# A minibinder for the protein component of ribonuclease P

Target, the ribonuclease P protein component from Micrococcales: MVVVQMRTHSMTDPGPTRVGFVVSKAVGDAVTRNRVKRILRHAVAARLSQIGEGQDIVIRALPSASHGVSTTGSRRLRAEVDTLLDRVCESSPSRPSPLVSR

Starting binder, 64 residues: PPPYAASPGFAEYLRGGVPIHEFDLSDDNYPGMTDEEMLDRLAREFPEPADFIAFVREVVRAAQ

Predicted structure:
């Protein structure tokens, strides 16, 4: 339902972590997109200390993220985001996350 | 919703101070544009995060 990619900032100016959410019209109408954004905000906020500083993280919602408007879909979307964030953070090196569409 | 906003989200609530950059890419604001074109335009309109928007554009392009 989402793609997560992370890169580490330049060593010259590491600065604070930046987090980006990308939600396009393919996800659904404005209500659907707002619900998806809310789920992403909560997932990232819960993991900011684990992410640390000096990272750029982008989470792109795929069209199937529209399922996140249902009770079951919202739990699945959150669980997928949590899993992908854990994977990008677990070894602390910046590695591009693989595409996880399934 | 605006096509780009930096918001405190729950990050400010948790005292992290990390604003969340939200890119809501829909035809409402940019009819007929692709996601990449919208992001390219946003990078010109918002130079302060332009380097981050460039990374976002690469993620969108790669994830096709």
């Amino acid at each position: 339902m989402v793609v997560v990619q992370m890169r580490t900032h330049s060593m010259t100016d590491p600065g604070p972590t930046r987090v980006g959410f990308v939600v396009s019209k393919a996800v659904g109408d404005a209500v659907t997109r707002n619900r998806v954004k809310r789920i992403l905000r909560h997932a990232v906020a819960a993991r900011l200390s684990q992410i640390g500083e000096g990272q750029d993280i982008v989470i792109r919602a795929l069209p199937s993220a529209s399922h996140g408007v249902s009770t079951t879909g919202s739990r699945r979307l959150r669980a997928e985001v949590d899993t992908l964030l854990d994977r990008v953070c677990e070894s602390s090196p910046s590695r591009p996350s693989p595409l996880v569409s399934r | 919703p605006p096509p780009y906003a930096a918001s405190p989200g729950f990050a400010e609530y948790l005292r992290g101070g990390v604003p969340i950059h939200e890119f809501d890419l829909s035809d409402d604001n940019y009819p007929g544009m692709t996601d990449e074109e919208m992001l390219d335009r946003l990078a010109r309109e918002f130079p302060e995060p332009a380097d981050f928007i460039a990374f976002v554009r690469e993620v969108v392009r790669a994830a096709q």

## The site

The site spanned a target strand running from R18 to V23, neighbouring strands bearing Q5, D56 and V58, and a helical face with R33, K37, R41 and L48. The starting binder paired its strand 3 with that target strand and laid helix 2 across the sheet.

All structures and binding outcomes here came from computation rather than experiment. Each variant was built on, and compared with, the best design at that point, called the baseline.

## The paired strands

The binder was changed by H21Y, and predicted binding was enhanced. On strand 3, histidine had offered only backbone hydrogen bonding to target V19. Tyrosine kept this, bonded to the backbone of target F21 and packed against target R18, whose flat, charged group plausibly suited an aromatic ring. H21Y entered the baseline.

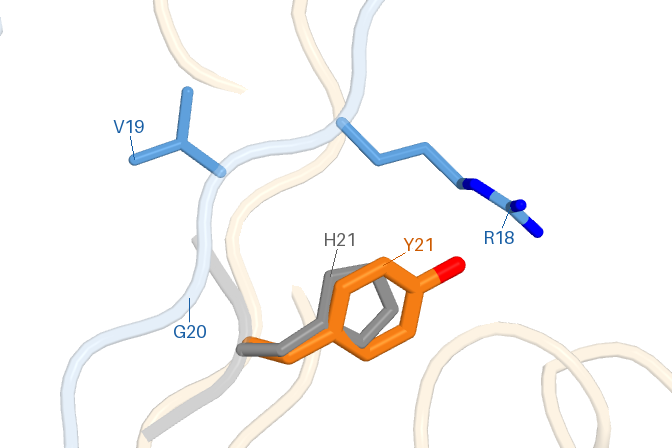
H21Y near target R18, V19 and G20, with the old side chain gray, the new one orange and target residues blue. In every panel, a dashed line is a polar contact in that particular model; the text follows the consensus of the predictions, so the two can differ.

Carrying P19F, the binder was predicted to bind better than the baseline. Phenylalanine kept proline's contacts with target R18 and V19, reached target P16 and added backbone bonding to target T17. Proline lacks a backbone NH, so replacing it probably let the strands pair further. P19F was kept.

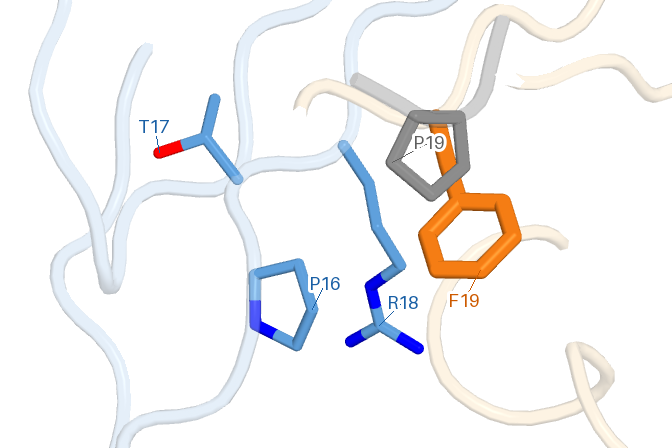
P19F near target P16, T17 and R18.

Y21S, E22K and V59I together gave a far worse binder by prediction. Serine lost the packing on target R18 and the bond to target V19. Lysine replaced a salt bridge to target R41 with like charges close together, while isoleucine retained valine's partners. Either strand substitution could have been responsible, and the set was dropped.

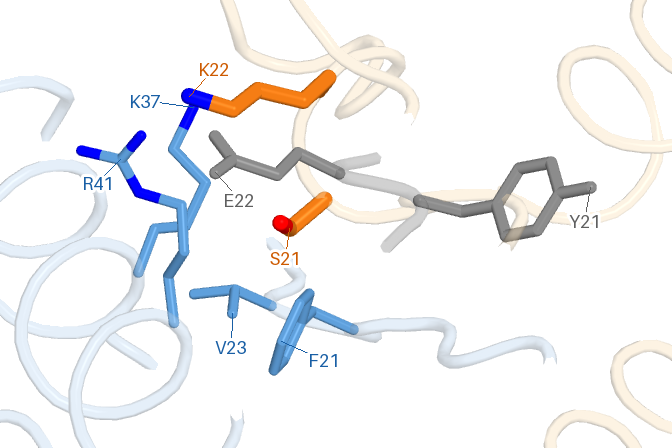
Y21S and E22K near target F21, V23, K37 and R41, with the old binder laid onto the new pose.

## Helix 2 and strand 2

One change was made to helix 2: F55W. The computed outcome for binding was essentially no change. Phenylalanine already covered target Q5, M6, R7, D56 and V58. The larger ring added target I57, but binder F52 lost target V58, perhaps cancelling the benefit. The baseline kept F55.

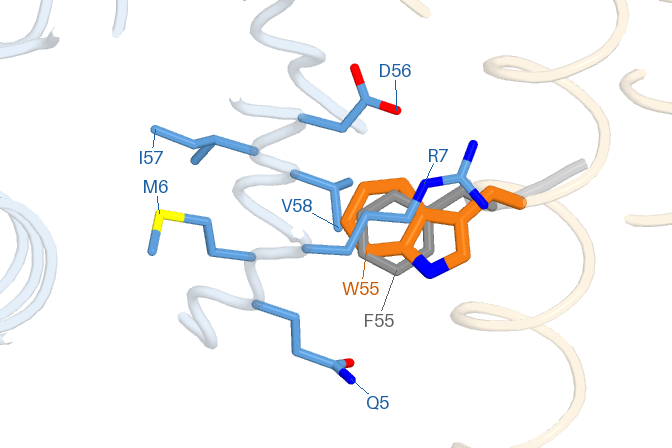
F55W among target Q5, M6, R7, D56, I57 and V58.

For the R15G variant, predicted binding deteriorated. The strand 2 arginine had packed on target A45 and L48, whereas glycine only grazed L48. New contacts from binder E12 and L14 apparently could not make up for the missing side chain, and glycine may also have loosened the strand. It was discarded.

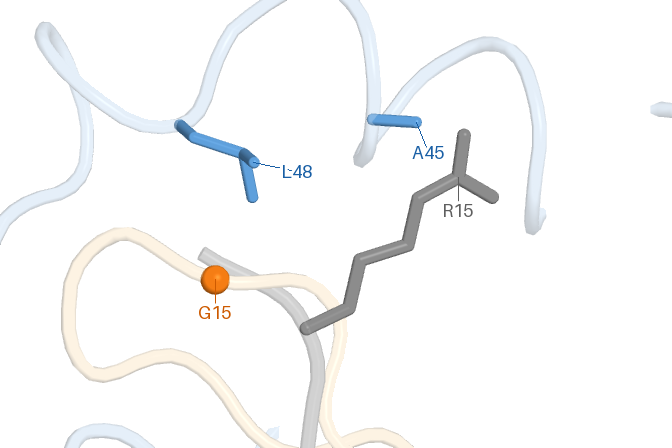
R15G near target A45 and L48.

Modelled binding under Y13R was preserved. This strand 2 tyrosine had only brushed target F21 and R41, and arginine found no lasting partner, so little seemed to be lost. Y13 stayed.

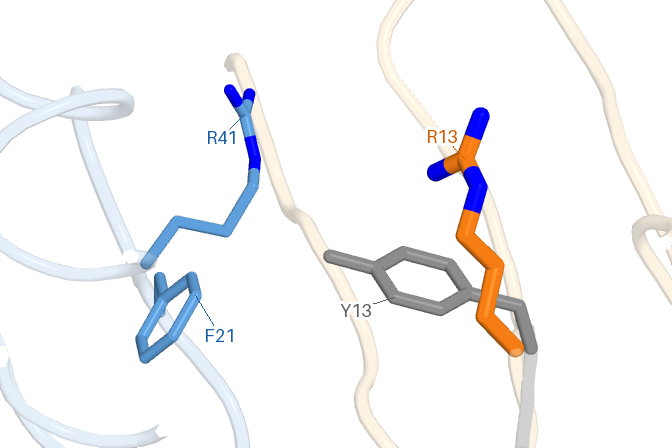
Y13R near target F21 and R41.

The binder was changed by V59I alone, and what followed was a predicted enhancement. Both residues packed from helix 2 onto target Q5 and V58. Isoleucine's extra carbon may have filled the space better, though the contacts did not explain the gain. V59I was carried forward.

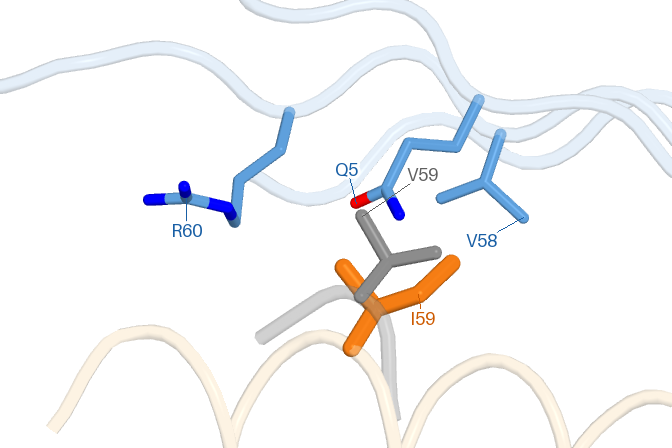
V59I near target Q5, V58 and R60.

## The sheet surface and its surroundings

Carrying Y21R, the binder was expected to bind far worse than the baseline. Backbone bonds to target V19 and F21 survived, but the ring that had rested on target R18 gave way to a positive charge beside it. Repulsion and lost packing were the likely causes, and tyrosine stayed.

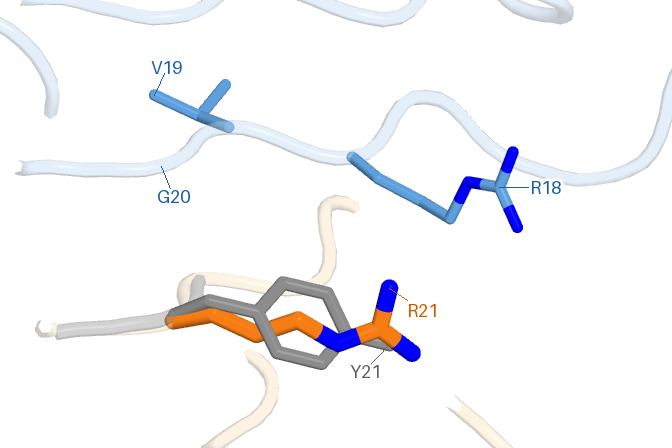
Y21R near target R18, V19 and G20.

Y21W, E22R and F52L together made a much poorer predicted binder, which could not be placed reliably on the target. The original residues had supplied packing on target R18, the salt bridge to target R41 and, from helix 2, broad cover of target R18, V19, G20, D56 and V58. Blame could not be assigned, and none of the substitutions was kept.

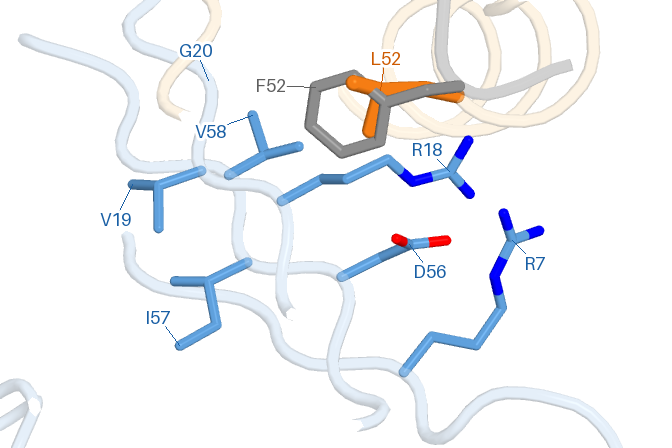
F52L near target R18, V19, G20, D56 and V58.

Three changes were made to the binder: R15E, D35K and F55W. The computed outcome was an improvement. Glutamate packed on target L48 as arginine had, and position 35 on helix 1 still hardly met target S24. Tryptophan added target Q5, M6 and I57 to the R7, D56 and V58 that phenylalanine covered in this baseline. Since F55W alone had been neutral earlier, no single substitution could be credited. All three were adopted.

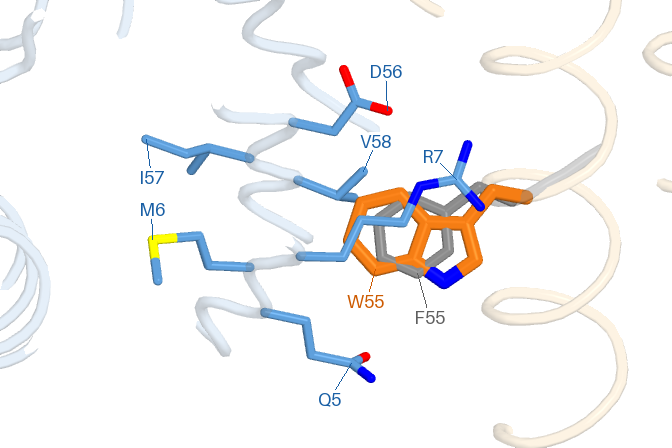
F55W among target Q5, M6, R7, D56, I57 and V58.

## Along strand 3

For the F19P variant, predicted binding deteriorated sharply. Returning to proline removed the packing on target P16 and the backbone bond to target T17, the same contacts that P19F had brought. This supported the idea that extended strand pairing mattered, and F19 remained.

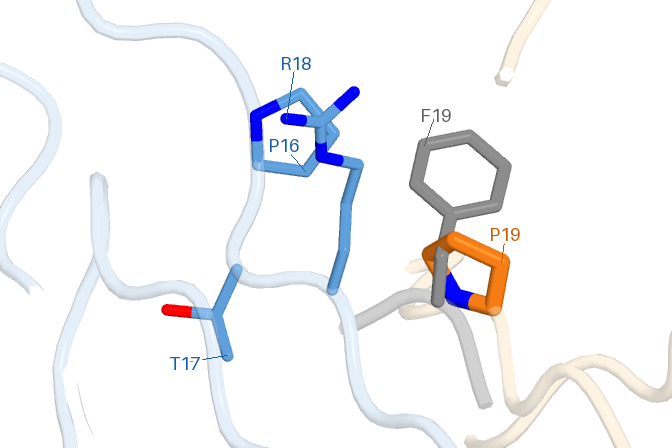
F19P near target P16, T17 and R18.

Modelled binding under E22T was severely impaired. Glutamate had packed on target F21 and K37 and formed a salt bridge with target R41, while the short, neutral threonine kept only K37. Binder E12 took up a bridge to R41, apparently an inadequate replacement. E22 was retained.

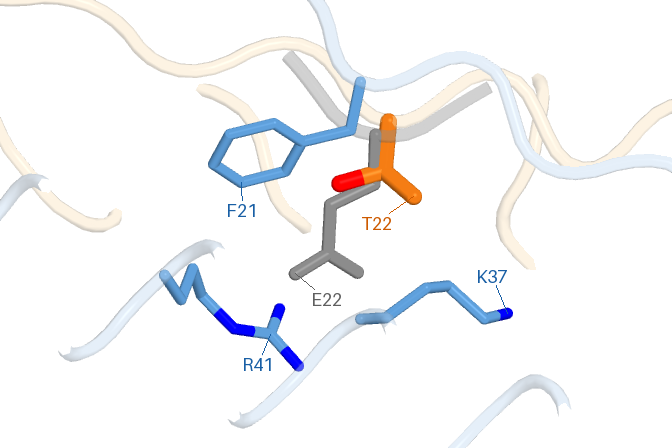
E22T near target F21, K37 and R41.

The binder was changed by D24P, and what followed was a large predicted impairment. Aspartate had formed salt bridges with target R33 and K37, whereas proline held no stable contact. Binder F23 also lost its backbone bond to target V23, so both lost charge and disturbed pairing may have contributed. The substitution was rejected.

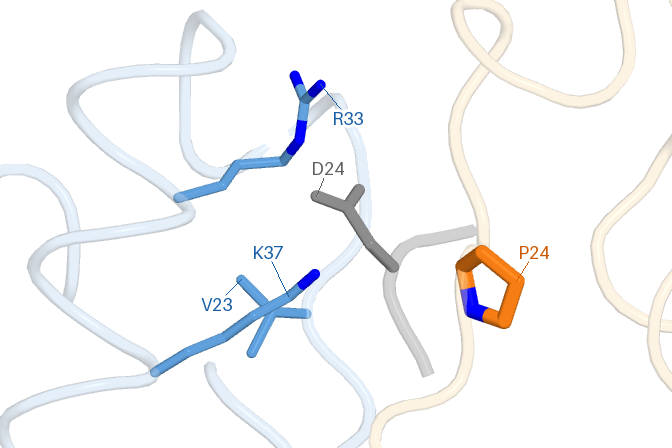
D24P near target V23, R33 and K37.

## In and around the binder's sheet

Carrying G17P, the binder was predicted to bind much like the baseline. In the loop before strand 3, glycine had skimmed target P16 and T17, and proline added only a faint touch on target L48. This peripheral spot seemed to tolerate a rigid residue, but G17 stayed.

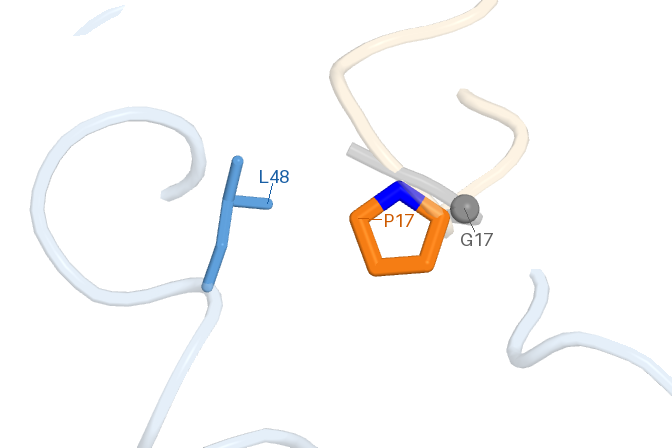
G17P near target L48.

Y4I gave a better binder by prediction. Neither residue on strand 1 made sustained contact with the target, so the interface offered no explanation. Isoleucine favors strands and might have steadied the binder's own fold. Y4I joined the baseline.

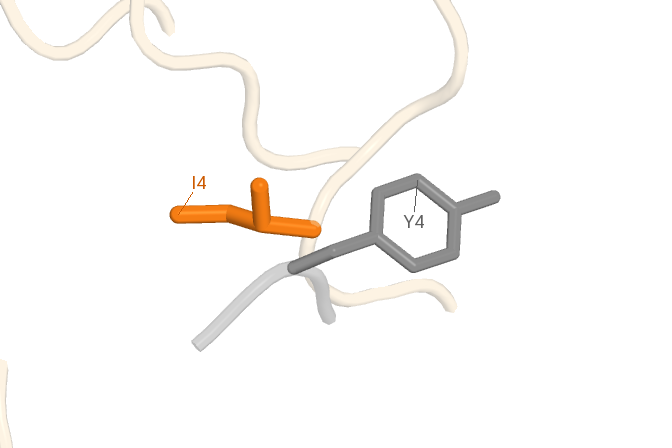
Y4I, with no target residue close enough to be drawn.

One change was made to strand 2: Y13D. The computed outcome was a steep decline. Tyrosine packed on target R41 in this baseline, and aspartate, despite its complementary charge, formed no lasting contact. Arginine had been tolerated here earlier, so the ring may have mattered less than aspartate's shortness, poor strand preference or negative charge. Y13 was kept.

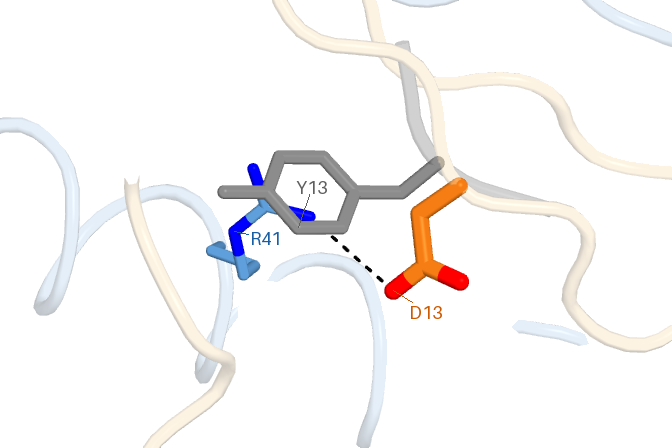
Y13D near target R41.

For the variant with V18G, F19K and Y21R, predicted binding deteriorated greatly and the pose shifted. Glycine gave up valine's packing on target T17 and L48, and lysine lost phenylalanine's on target P16 and R18. Arginine bonded to the backbone of target T17 and V19 instead of V19 and F21, suggesting that the strand had slipped. Y21R had been damaging alone, while the share of the other substitutions was unknown. The baseline stood.

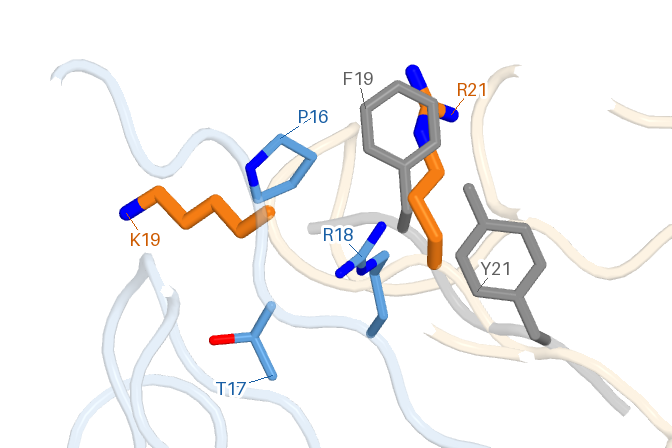
Y21R and F19K near target P16, T17 and R18, with the old binder laid onto the new pose.

## The whole interface

The best design carried Y4I, R15E, P19F, H21Y, D35K, F55W and V59I. It was predicted to bind far better than the starting binder, with a confidently modelled interface.

Final binder: PPPIAASPGFAEYLEGGVFIYEFDLSDDNYPGMTKEEMLDRLAREFPEPADFIAWVREIVRAAQ

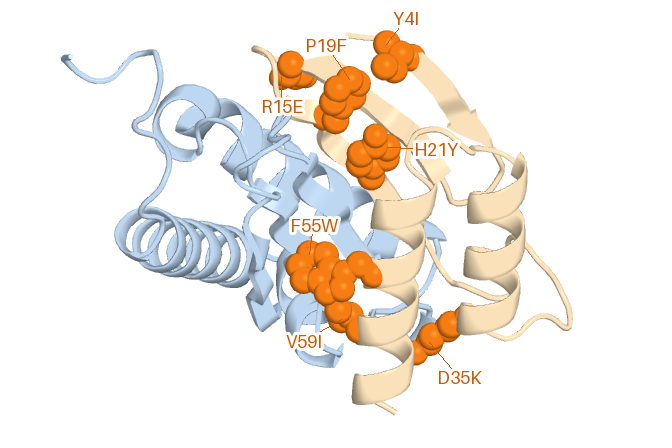
The final complex, with the target pale blue, the binder pale orange and side chains that differ from the start as orange spheres.

The predictions favored a binder whose strand 3 paired with the target backbone from T17 to V23, with aromatic side chains at binder positions 19 and 21 beside target P16 and R18. They favored acidic residues facing the target's basic helix: binder E22 against R41, and binder D24 against R33 and K37. Binder D27, D28 and D51 made further salt bridges, though these were never varied.

On helix 2, large hydrophobic residues covered the target sheet around V58. Binder F52 made broad contact but was never tested alone, position 55 accepted phenylalanine or tryptophan, and isoleucine was preferred to valine at 59. Binder position 4 favored isoleucine over tyrosine without engaging the target.

The predictions argued against proline at binder positions 19 and 24, glycine at 15, aspartate at 13 and loss of the acid at 22. They also disfavored a positive charge at binder position 21, next to target R18.